The target is an SH3b domain-containing protein from Nitrospinota, possibly just one domain of it. The site centres on a strand near its N-terminus, together with neighbouring strands and loops.

Target sequence: MEELLLDKSHTVHLKPEGEICNRLKQGTRVKIMNKKGNWLHITWRSGKKKGWINCYPQVDQSQSN

Starting antibody Fv: VH: QVQLVQSGAEVKKPGSSVKVSCKASGGDFSSFYISWVRQAPGQGLEWMGWIYVNNGTTNYAQKFQGRVIITADESSNTAYMELNSLKSEDTAVYYCAKRLLILTSGPGPFSSWFLDIWGQGTMVTVSS VL: DIVLTQTPLSLPVSLGDQASISCRSSQSLLDSDGNNYLHWYLQKPGQSPKLLIYKVSNRFSGVPDRFSGSGSGTDFTLKISRVEAEDLGVYFCSQVNKNGQVTFGAGTKLELK

Predicted complex (target, then binder):
């Protein structure tokens, strides 16, 4: 499982689109277990914690036409 | 913690080849992307290519395409960089380095990365 | 190919000075997600490079707050508010393009006057 650096604060959810169960700070390193749509299933603390974070699109200047 | 330890210094003749090793300890080696970066004496950094250890996929800088071969051996947790047809201009310190992926909030979840863990470097001298 | 041009190539300072290092990209580094994927490394004398700042302005773990980065598109700046002896070395900007290709600037050597 490849390591991933969180570049900002993220809410962690029990399921995709589900209840928030945690919050991870900028600079937290997590491992990617799998992906479901815009949701990443992640683990941290050597596999002791897991949950889902959302990769929502940011508003940007180059949005597709 | 991940560490990358490289093979020792080498002296080579023009026209020969060199193969530098990079042994990883800690972490999940099969999940690593390992880059090779060189630095000629008194000069800047030059990226040569990377390998994804899991499936052996490589990506080479155009300047080195056809001369560089990057490989990995999962059984020994070791990546290798081979540079062929050596010239005096290839005299440099050669580094291996591991990528750290950055999560983005955009439509492409893994659009960038940087090199967070570097080996100690291997001096390769090419002279007649 | 993306070319990163650093200025100055050599920056003599006294300890306690503010230092400013420029990196200019031949193409915009602004991604469709609104981020610029421009990173800064420091190579201290006799050492391997180490990451200093990622994505223009984010300090990596253990990097003091006297380091700051700014910029967007093609023009980026690294500033050191008060130079300390441990800050001496060569600073490189770097980018990774959409094809996974990496380029570095030529480097800026921060050295004592």
């Amino acid at each position: 499982m490849e390591e991933l650096l969180l570049d900002k604060s993220h809410t962690v959810h029990l399921k995709p689109e589900g209840e928030i169960c945690n919050r991870l700070k900028q600079g937290t390193r997590v491992k990617i277990m799998n992906k479901k749509g815009n949701w990443l299933h992640i683990t941290w603390r050597s596999g002791k914690k897991k949950g889902w974070i959302n990769c929502y699109p940011q508003v940007d200047q180059s949005q597709s036409n | 913690q991940v560490q990358l330890v490289q093979s020792g210094a080498e002296v080579k003749k023009p026209g020969s080849s060199v193969k530098v090793s990079c042994k990883a300890s800690g972490g999940d080696f099969s999940s690593f992307y390992i880059s090779w970066v060189r630095q000629a004496p008194g000069q800047g950094l030059e990226w040569m290519g990377w390998i994804y250890v899991n499936n052996g996929t490589t990506n080479y800088a155009q300047k080195f395409q056809g001369r560089v071969i990057i490989t990995a051996d999962e059984s020994s947790n070791t990546a290798y960089m081979e540079l062929n047809s050596l010239k005096s201009e290839d005299t440099a310190v050669y580094y291996c380095a591991k990528r750290l992926l950055i999560l983005t909030s955009g439509p492409g979840p893994f659009s960038s990365w940087f090199l967070d863990i570097w080996g100690q470097g291997t001096m390769v001298t090419v002279s007649s | 190919d993306i070319v990163l041009t650093q200025t100055p190539l050599s920056l003599p300072v006294s300890l306690g000075d503010q230092a400013s290092i420029s990196c200019r990209s031949s193409q915009s580094l602004l991604d469709s997600d609104g981020n610029n994927y421009l990173h800064w490394y420091l190579q201290k004398p006799g050492q391997s490079p180490k990451l200093l700042i990622y994505k223009v302005s984010n300090r990596f773990s253990g990097v003091p707050d006297r380091f700051s980065g700014s910029g967007s598109g093609t023009d980026f700046t690294l500033k050191i508010s008060r130079v300390e002896a441990e800050d001496l070395g060569v600073y490189f900007c770097s980018q990774v393009n959409k094809n996974g290709q990496v380029t570095f600037g030529a480097g800026t050597k921060l050295e004592l006057k």

Every structure and binding change here is a computational prediction, not an observation. Binder residues are marked VH or VL and numbered sequentially along each chain; unmarked residues are the target's. Initially, the VH CDR-H3 loop pairs backbone to backbone with Leu5, flanked by salt bridges to Glu2, Asp7 and Arg29. Each candidate modifies the incumbent, the best design so far.

## Candidate 1

VH Thr104 only grazes Asp7 and Cys55. Does swapping VH Thr104 to Val help or hurt?

Result: Neither, by prediction, so the incumbent stays. The similarly sized valine grazes the same residues, suggesting that the hydroxyl contributes little.

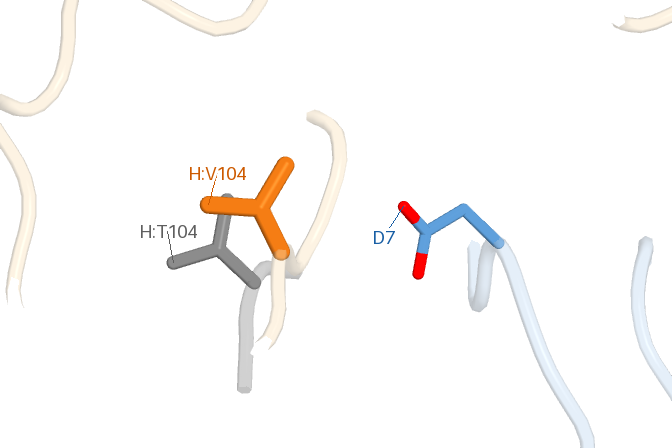
VH Thr104 to Val near Asp7, with the old side chain gray, the new one orange and target residues blue. Each close-up shows one of several predicted models, with close polar atoms joined by dashes; only those that persist from model to model count as bonds in the text.

## Candidate 2

VH Arg99 forms a salt bridge with Glu2. Can I order VH Arg99 to Lys without worrying about losing binding?

Result: No, predicted binding drops sharply, and the model finds no reliable placement. Charge alone seems insufficient; arginine's reach and forked hydrogen-bonding tip may matter.

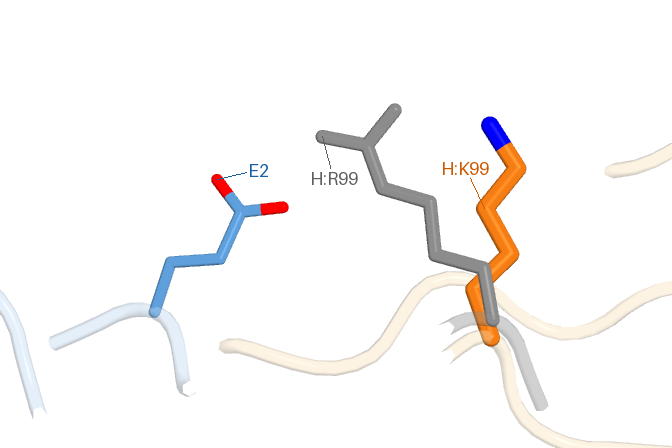
VH Arg99 to Lys, with Glu2.

## Candidate 3

The swaps are VH Arg99 to Asn, VH Leu101 to Asn, VH Ile102 to Tyr and VL Ser32 to Phe. The arginine bridges to Glu2, the leucine contacts Glu2, Leu4 and the Leu5 backbone, the isoleucine meets Asp7, and the serine has no steady partner. Would you tell me whether this candidate binds more tightly or more loosely?

Result: Far more loosely, the model predicts, with no dependable pose. Removing both a charge and a hydrophobic side chain is a plausible cause.

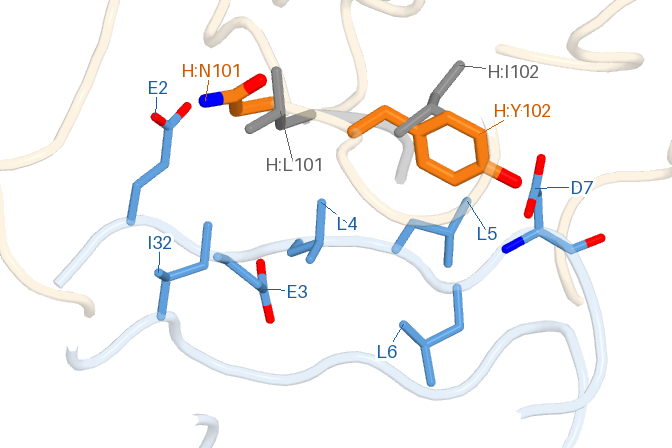
VH Leu101 to Asn and VH Ile102 to Tyr, overlaid on the earlier pose beside Glu2, Leu4 and Asp7.

## Candidate 4

VH Leu100 lies against Glu3 and Leu5, and VH Ile102 against Asp7. VH Asp116 bridges to Arg29 near the like-charged Glu3, while VL Phe60 skims Arg29. How does binding compare after VH Leu100 to Tyr, VH Ile102 to Leu, VH Asp116 to Trp and VL Phe60 to Val?

Result: Computed binding is much weaker, and the placement is uncertain. Tryptophan cannot make the salt bridge, and the new rings may crowd the strand.

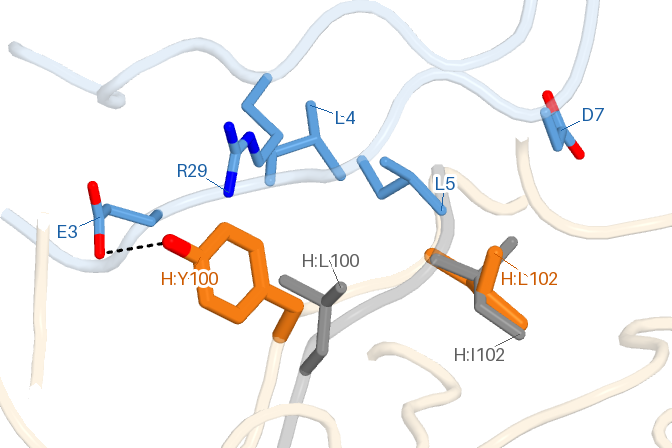
VH Leu100 to Tyr and VH Ile102 to Leu, with Glu3, Leu5 and Asp7.

## Candidate 5

VH Leu103 nestles among Leu4, Leu6, His10 and Cys55 and bonds to the Leu5 backbone. Does VH Leu103 to Phe help or hurt?

Result: It helps predicted binding and becomes the incumbent. The ring keeps those contacts and reaches Leu40, while VH Gly106 gains a backbone hydrogen bond with Cys55. Phenylalanine probably fills this largely hydrophobic pocket better.

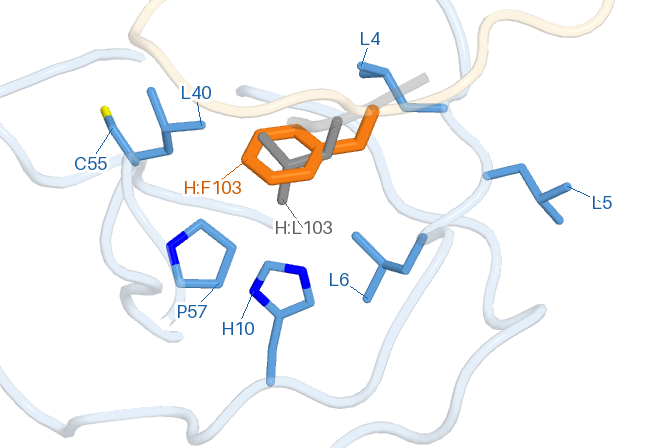
VH Leu103 to Phe among Leu4, Leu6, His10, Leu40 and Cys55.

## Candidate 6

VH Ser31 brushes Met1 and Glu2, and VH Pro107 brushes Lys35, Leu40, Cys55 and Tyr56. VH Phe114 rests on Leu5, and VH Asp116 pairs with Arg29. Can I safely order VH Ser31 to Arg, VH Pro107 to Trp, VH Phe114 to Leu and VH Asp116 to Gln?

Result: No, binding is expected to drop. Arginine meets Met1 and tryptophan covers Ile32, Lys35, Leu40 and Cys55, but VH Phe110 leaves Leu4 and Ile32. The salt bridge disappears and leucine scarcely reaches Leu5, losses that may outweigh the gains.

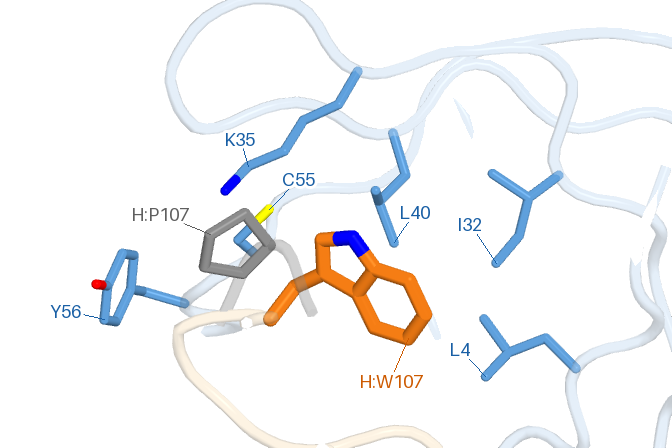
VH Pro107 to Trp, with Ile32, Lys35, Leu40 and Cys55.

## Candidate 7

VH Tyr52 has no steady contact, and VH Gly106 bonds to the Cys55 backbone. With VH Tyr52 to Lys and VH Gly106 to Trp, is binding tighter or looser?

Result: Tighter in the model, making this the incumbent. VH Trp106 keeps the bond, adds a backbone hydrogen bond to Tyr56, and covers Leu4, Ile32, Lys35, Leu40 and Cys55, as VH Phe110 leaves Leu4 and Ile32. VH Lys52 finds no steady partner but might suit the acidic N-terminus. Either swap could be responsible.

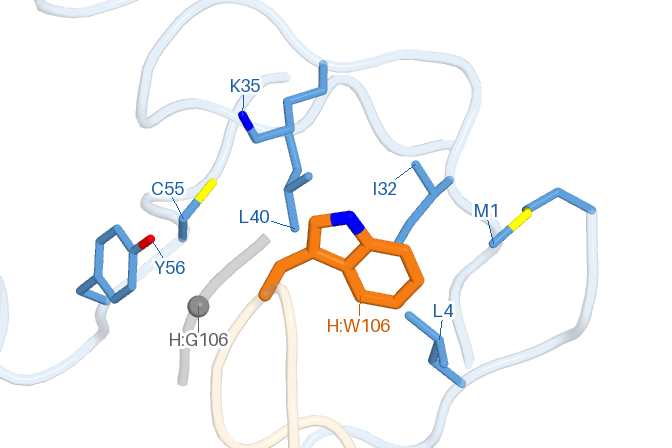
VH Gly106 to Trp, with Leu4, Ile32, Lys35, Leu40 and Cys55.

## Candidate 8

VH Tyr33 sits against Glu2. How does the VH Tyr33 to Arg candidate compare with the incumbent?

Result: It is predicted to bind far more weakly. The pose shifts, arginine merely grazes Ser64 and Asn65, and VH Trp106 loses Leu4, Ile32 and Lys35. Tyrosine's ring may be needed to seat Glu2.

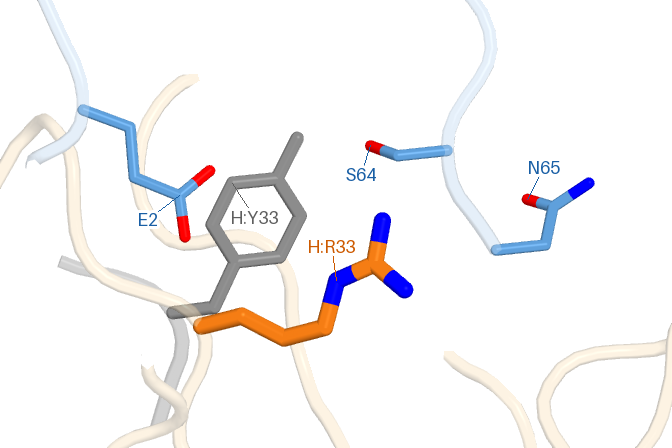
VH Tyr33 to Arg, with Glu2, Ser64 and Asn65.

## Candidate 9

Again VH Tyr33 starts against Glu2. Does VH Tyr33 to Lys help or hurt?

Result: It hurts predicted binding greatly. The pose moves, lysine bonds to the Asn65 backbone, and VH Trp106 loses the same partners. Neither positive side chain pairs with Glu2, so shape seems to matter more than charge here.

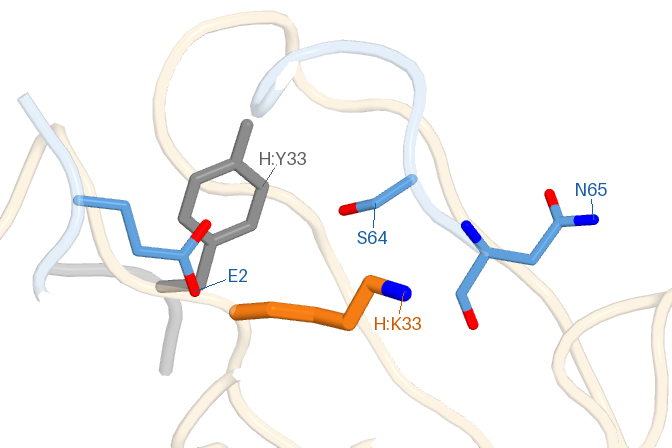
VH Tyr33 to Lys, with Glu2, Ser64 and Asn65.

## Candidate 10

VH Trp106 covers the patch around Leu40 and bonds to Cys55 and Tyr56. VH Gly108 and VH Ser112 lack steady contacts, and VH Asp116 bridges to Arg29. Can I order VH Trp106 to Gly, VH Gly108 to Glu, VH Ser112 to Gln and VH Asp116 to Glu without losing binding?

Result: Yes, predicted binding improves, and this becomes the incumbent. Glycine retains the Cys55 bond, and VH Glu116 keeps the bridge, though close to Glu3. VH Glu108 and VH Gln112 make no steady contact. VH Asp28 and VH Ser31 gain hydrogen bonds to the Met1 backbone, while VH Ile102 loosens from Asp7. The contacts do not clearly explain the gain, but tryptophan appears dispensable.

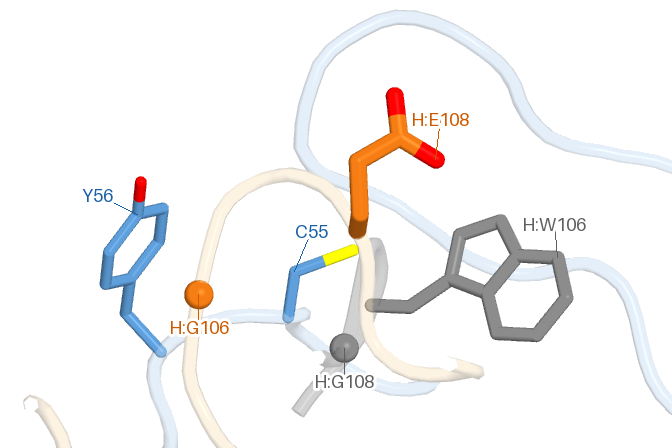
VH Trp106 to Gly and VH Gly108 to Glu near Cys55 and Tyr56, with the old binder overlaid on the new pose.

## Candidate 11

VH Leu101 contacts Glu2, Leu4 and the Leu5 backbone, while VH Phe110 covers Ile32, Lys35 and Leu40. Would VH Leu101 to Tyr with VH Phe110 to Ile bind more tightly or more loosely?

Result: Much more loosely, by prediction. Tyrosine keeps Leu4 and Leu5 but loses Glu2, isoleucine has no steady contact, and the Met1 hydrogen bonds vanish. New contacts with Asp7 apparently cannot compensate.

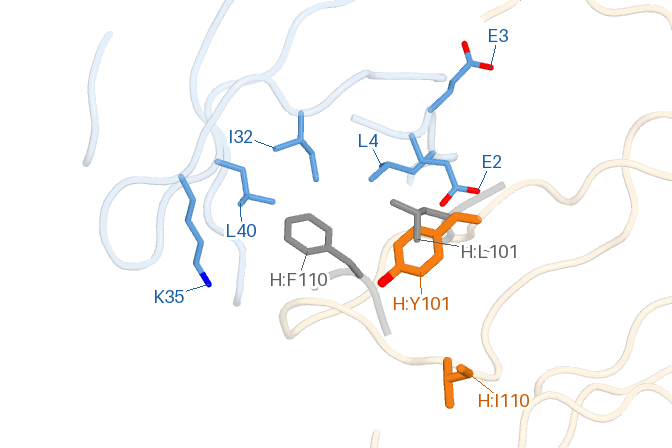
VH Leu101 to Tyr and VH Phe110 to Ile, with Glu2, Leu4, Ile32 and Leu40.

## Candidate 12

VH Leu101 touches Glu2 and Leu4, and VH Phe103 fills its pocket, now including Asp7, Ile53 and Pro57. VH Pro107 meets Lys35 and Tyr56, and VL Tyr54 rests on Leu5. Describe binding after VH Leu101 to Val, VH Phe103 to His, VH Pro107 to Ser and VL Tyr54 to Thr.

Result: Modelled binding is far weaker. Valine loses Glu2, serine only skims Cys55 and Tyr56, and threonine leaves Leu5. Histidine adds an Asp7 backbone bond but keeps only Leu4, His10 and Cys55 in the pocket. Reduced hydrophobic packing is the likely cost.

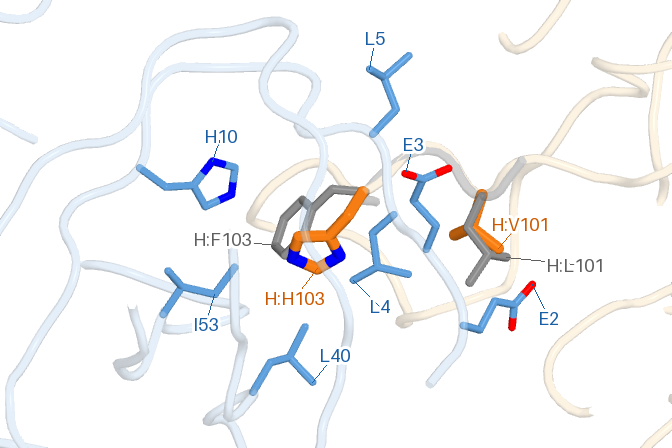
VH Phe103 to His and VH Leu101 to Val, with Glu2, Leu4, His10 and Leu40.

## Candidate 13

VH Tyr33 contacts Glu2, and VH Leu100 contacts Glu3 and Leu5. VH Ile102 grazes Leu4, Leu5 and Asp7, and VH Gly106 bonds to Cys55. Does combining VH Tyr33 to Glu, VH Leu100 to Phe, VH Ile102 to Phe and VH Gly106 to His help or hurt?

Result: It hurts badly in the prediction, leaving no trustworthy pose. Repulsion from Glu2 or crowding along the strand could contribute.

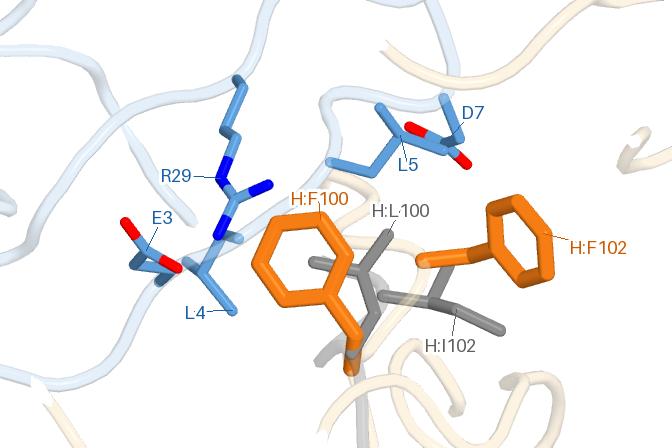
VH Leu100 to Phe and VH Ile102 to Phe, with Glu3, Leu5 and Asp7.

## Candidate 14

VH Phe103 occupies the pocket, and VH Pro109 lies against Leu40 and Cys55. Can I safely order VH Phe103 to Leu with VH Pro109 to Gly?

Result: No, expect a large drop. Leucine keeps just Leu4, His10 and the Leu5 backbone, glycine loses contact, and the loop's hydrogen bonds to Cys55 and Lys35 disappear. An underfilled pocket fits candidate 5, and glycine may also slacken the loop.

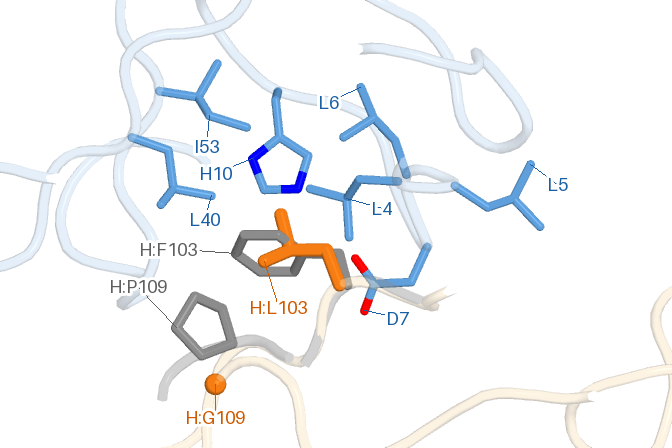
VH Phe103 to Leu and VH Pro109 to Gly, with Leu4, His10 and Leu40.

## Candidate 15

VH Asp28 bonds to Met1, VH Arg99 bridges to Glu2, VH Leu100 touches Glu3 and Leu5, and VH Gly106 bonds to Cys55. Is binding tighter or looser with VH Asp28 to Tyr, VH Arg99 to His, VH Leu100 to Pro and VH Gly106 to Tyr?

Result: Far looser, as computed, and without a convincing placement. Histidine probably cannot replace the salt bridge, and proline may distort the backbone beside the strand pairing.

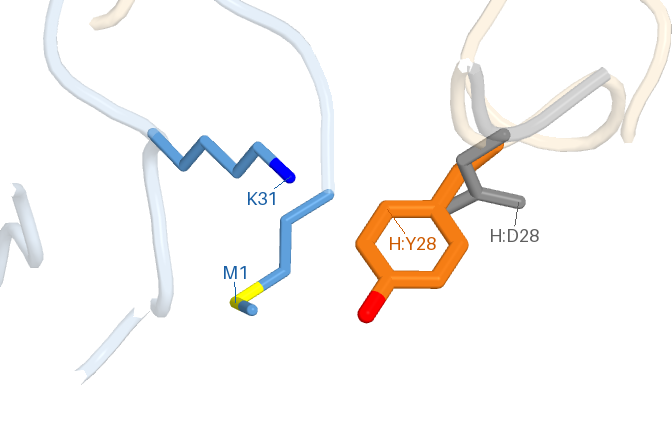
VH Asp28 to Tyr, overlaid on the earlier pose near Met1 and Lys31.

## Candidate 16

VH Arg99 pairs with Glu2, while VH Pro107 touches Tyr56 and bonds through its backbone to Lys35. How does VH Arg99 to Lys with VH Pro107 to Ala compare with the incumbent?

Result: Predicted binding is weaker. Alanine's backbone bonds to Lys35 and Tyr56, but VH Lys99 has no steady contact. VH Lys52 takes over Glu2 and VH Lys98 pairs with Glu3, perhaps softening the loss relative to candidate 2.

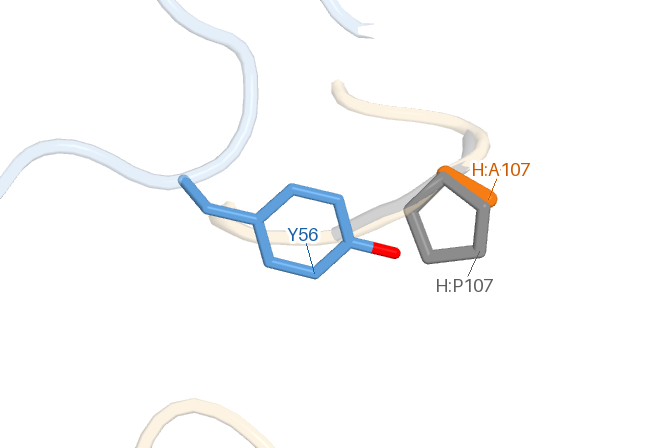
VH Pro107 to Ala, with Tyr56.

## Candidate 17

VH Ser31 touches Met1 and Glu2 and bonds to the Met1 backbone, while VH Phe103 fills the pocket. Does VH Ser31 to Tyr with VH Phe103 to Tyr help or hurt?

Result: It hurts, the model suggests. VH Tyr31 stays in contact but loses the hydrogen bond. VH Tyr103 keeps Leu4, His10, Ile53 and the Leu5 backbone but loses the rest, perhaps because its hydroxyl suits the pocket poorly.

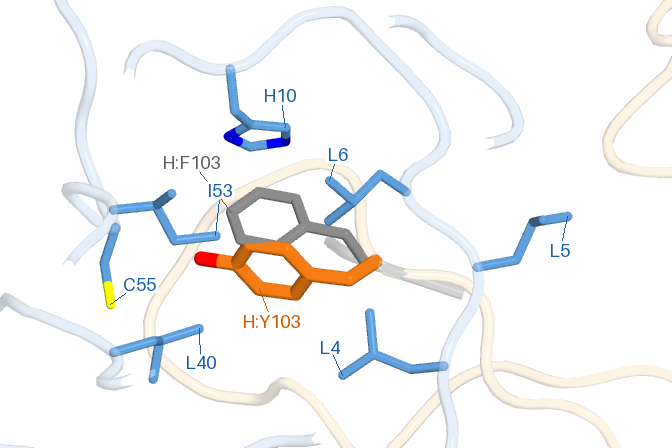
VH Phe103 to Tyr, with Leu4, His10, Leu40 and Ile53.

## The best design

Candidate 10 is best overall, predicted to bind far better than the start through a confidently modelled interface. It carries VH Tyr52 to Lys, VH Leu103 to Phe, VH Gly108 to Glu, VH Ser112 to Gln and VH Asp116 to Glu.

Final sequence: VH: QVQLVQSGAEVKKPGSSVKVSCKASGGDFSSFYISWVRQAPGQGLEWMGWIKVNNGTTNYAQKFQGRVIITADESSNTAYMELNSLKSEDTAVYYCAKRLLIFTSGPEPFSQWFLEIWGQGTMVTVSS VL: DIVLTQTPLSLPVSLGDQASISCRSSQSLLDSDGNNYLHWYLQKPGQSPKLLIYKVSNRFSGVPDRFSGSGSGTDFTLKISRVEAEDLGVYFCSQVNKNGQVTFGAGTKLELK

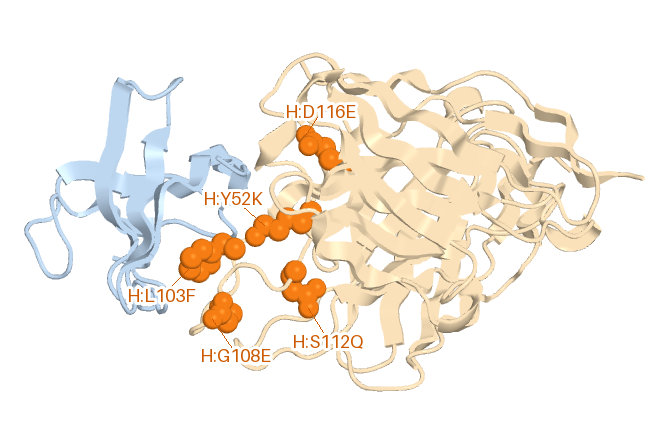
The final complex, with the target pale blue, the binder pale orange and side chains that differ from the start as orange spheres.

## What the target wants

The predictions favor a CDR-H3 loop paired with the Leu5 backbone. Single swaps support phenylalanine at VH 103 for the hydrophobic pocket, and arginine at VH 99 and tyrosine at VH 33 for Glu2.

Combined swaps suggest, less firmly, keeping hydrophobic VH Leu100, VH Leu101, VH Phe114 and VL Tyr54 along the strand, VH Pro109 and VH Phe110 near Leu40, and an acid at VH 116 for Arg29. Polar VH Asp28 and VH Ser31 hold Met1.

The predictions disfavor positive side chains at VH 33, lysine at VH 99, and smaller or more polar residues at VH 103. Extra bulk is no guarantee either: the best design has only glycine at VH 106.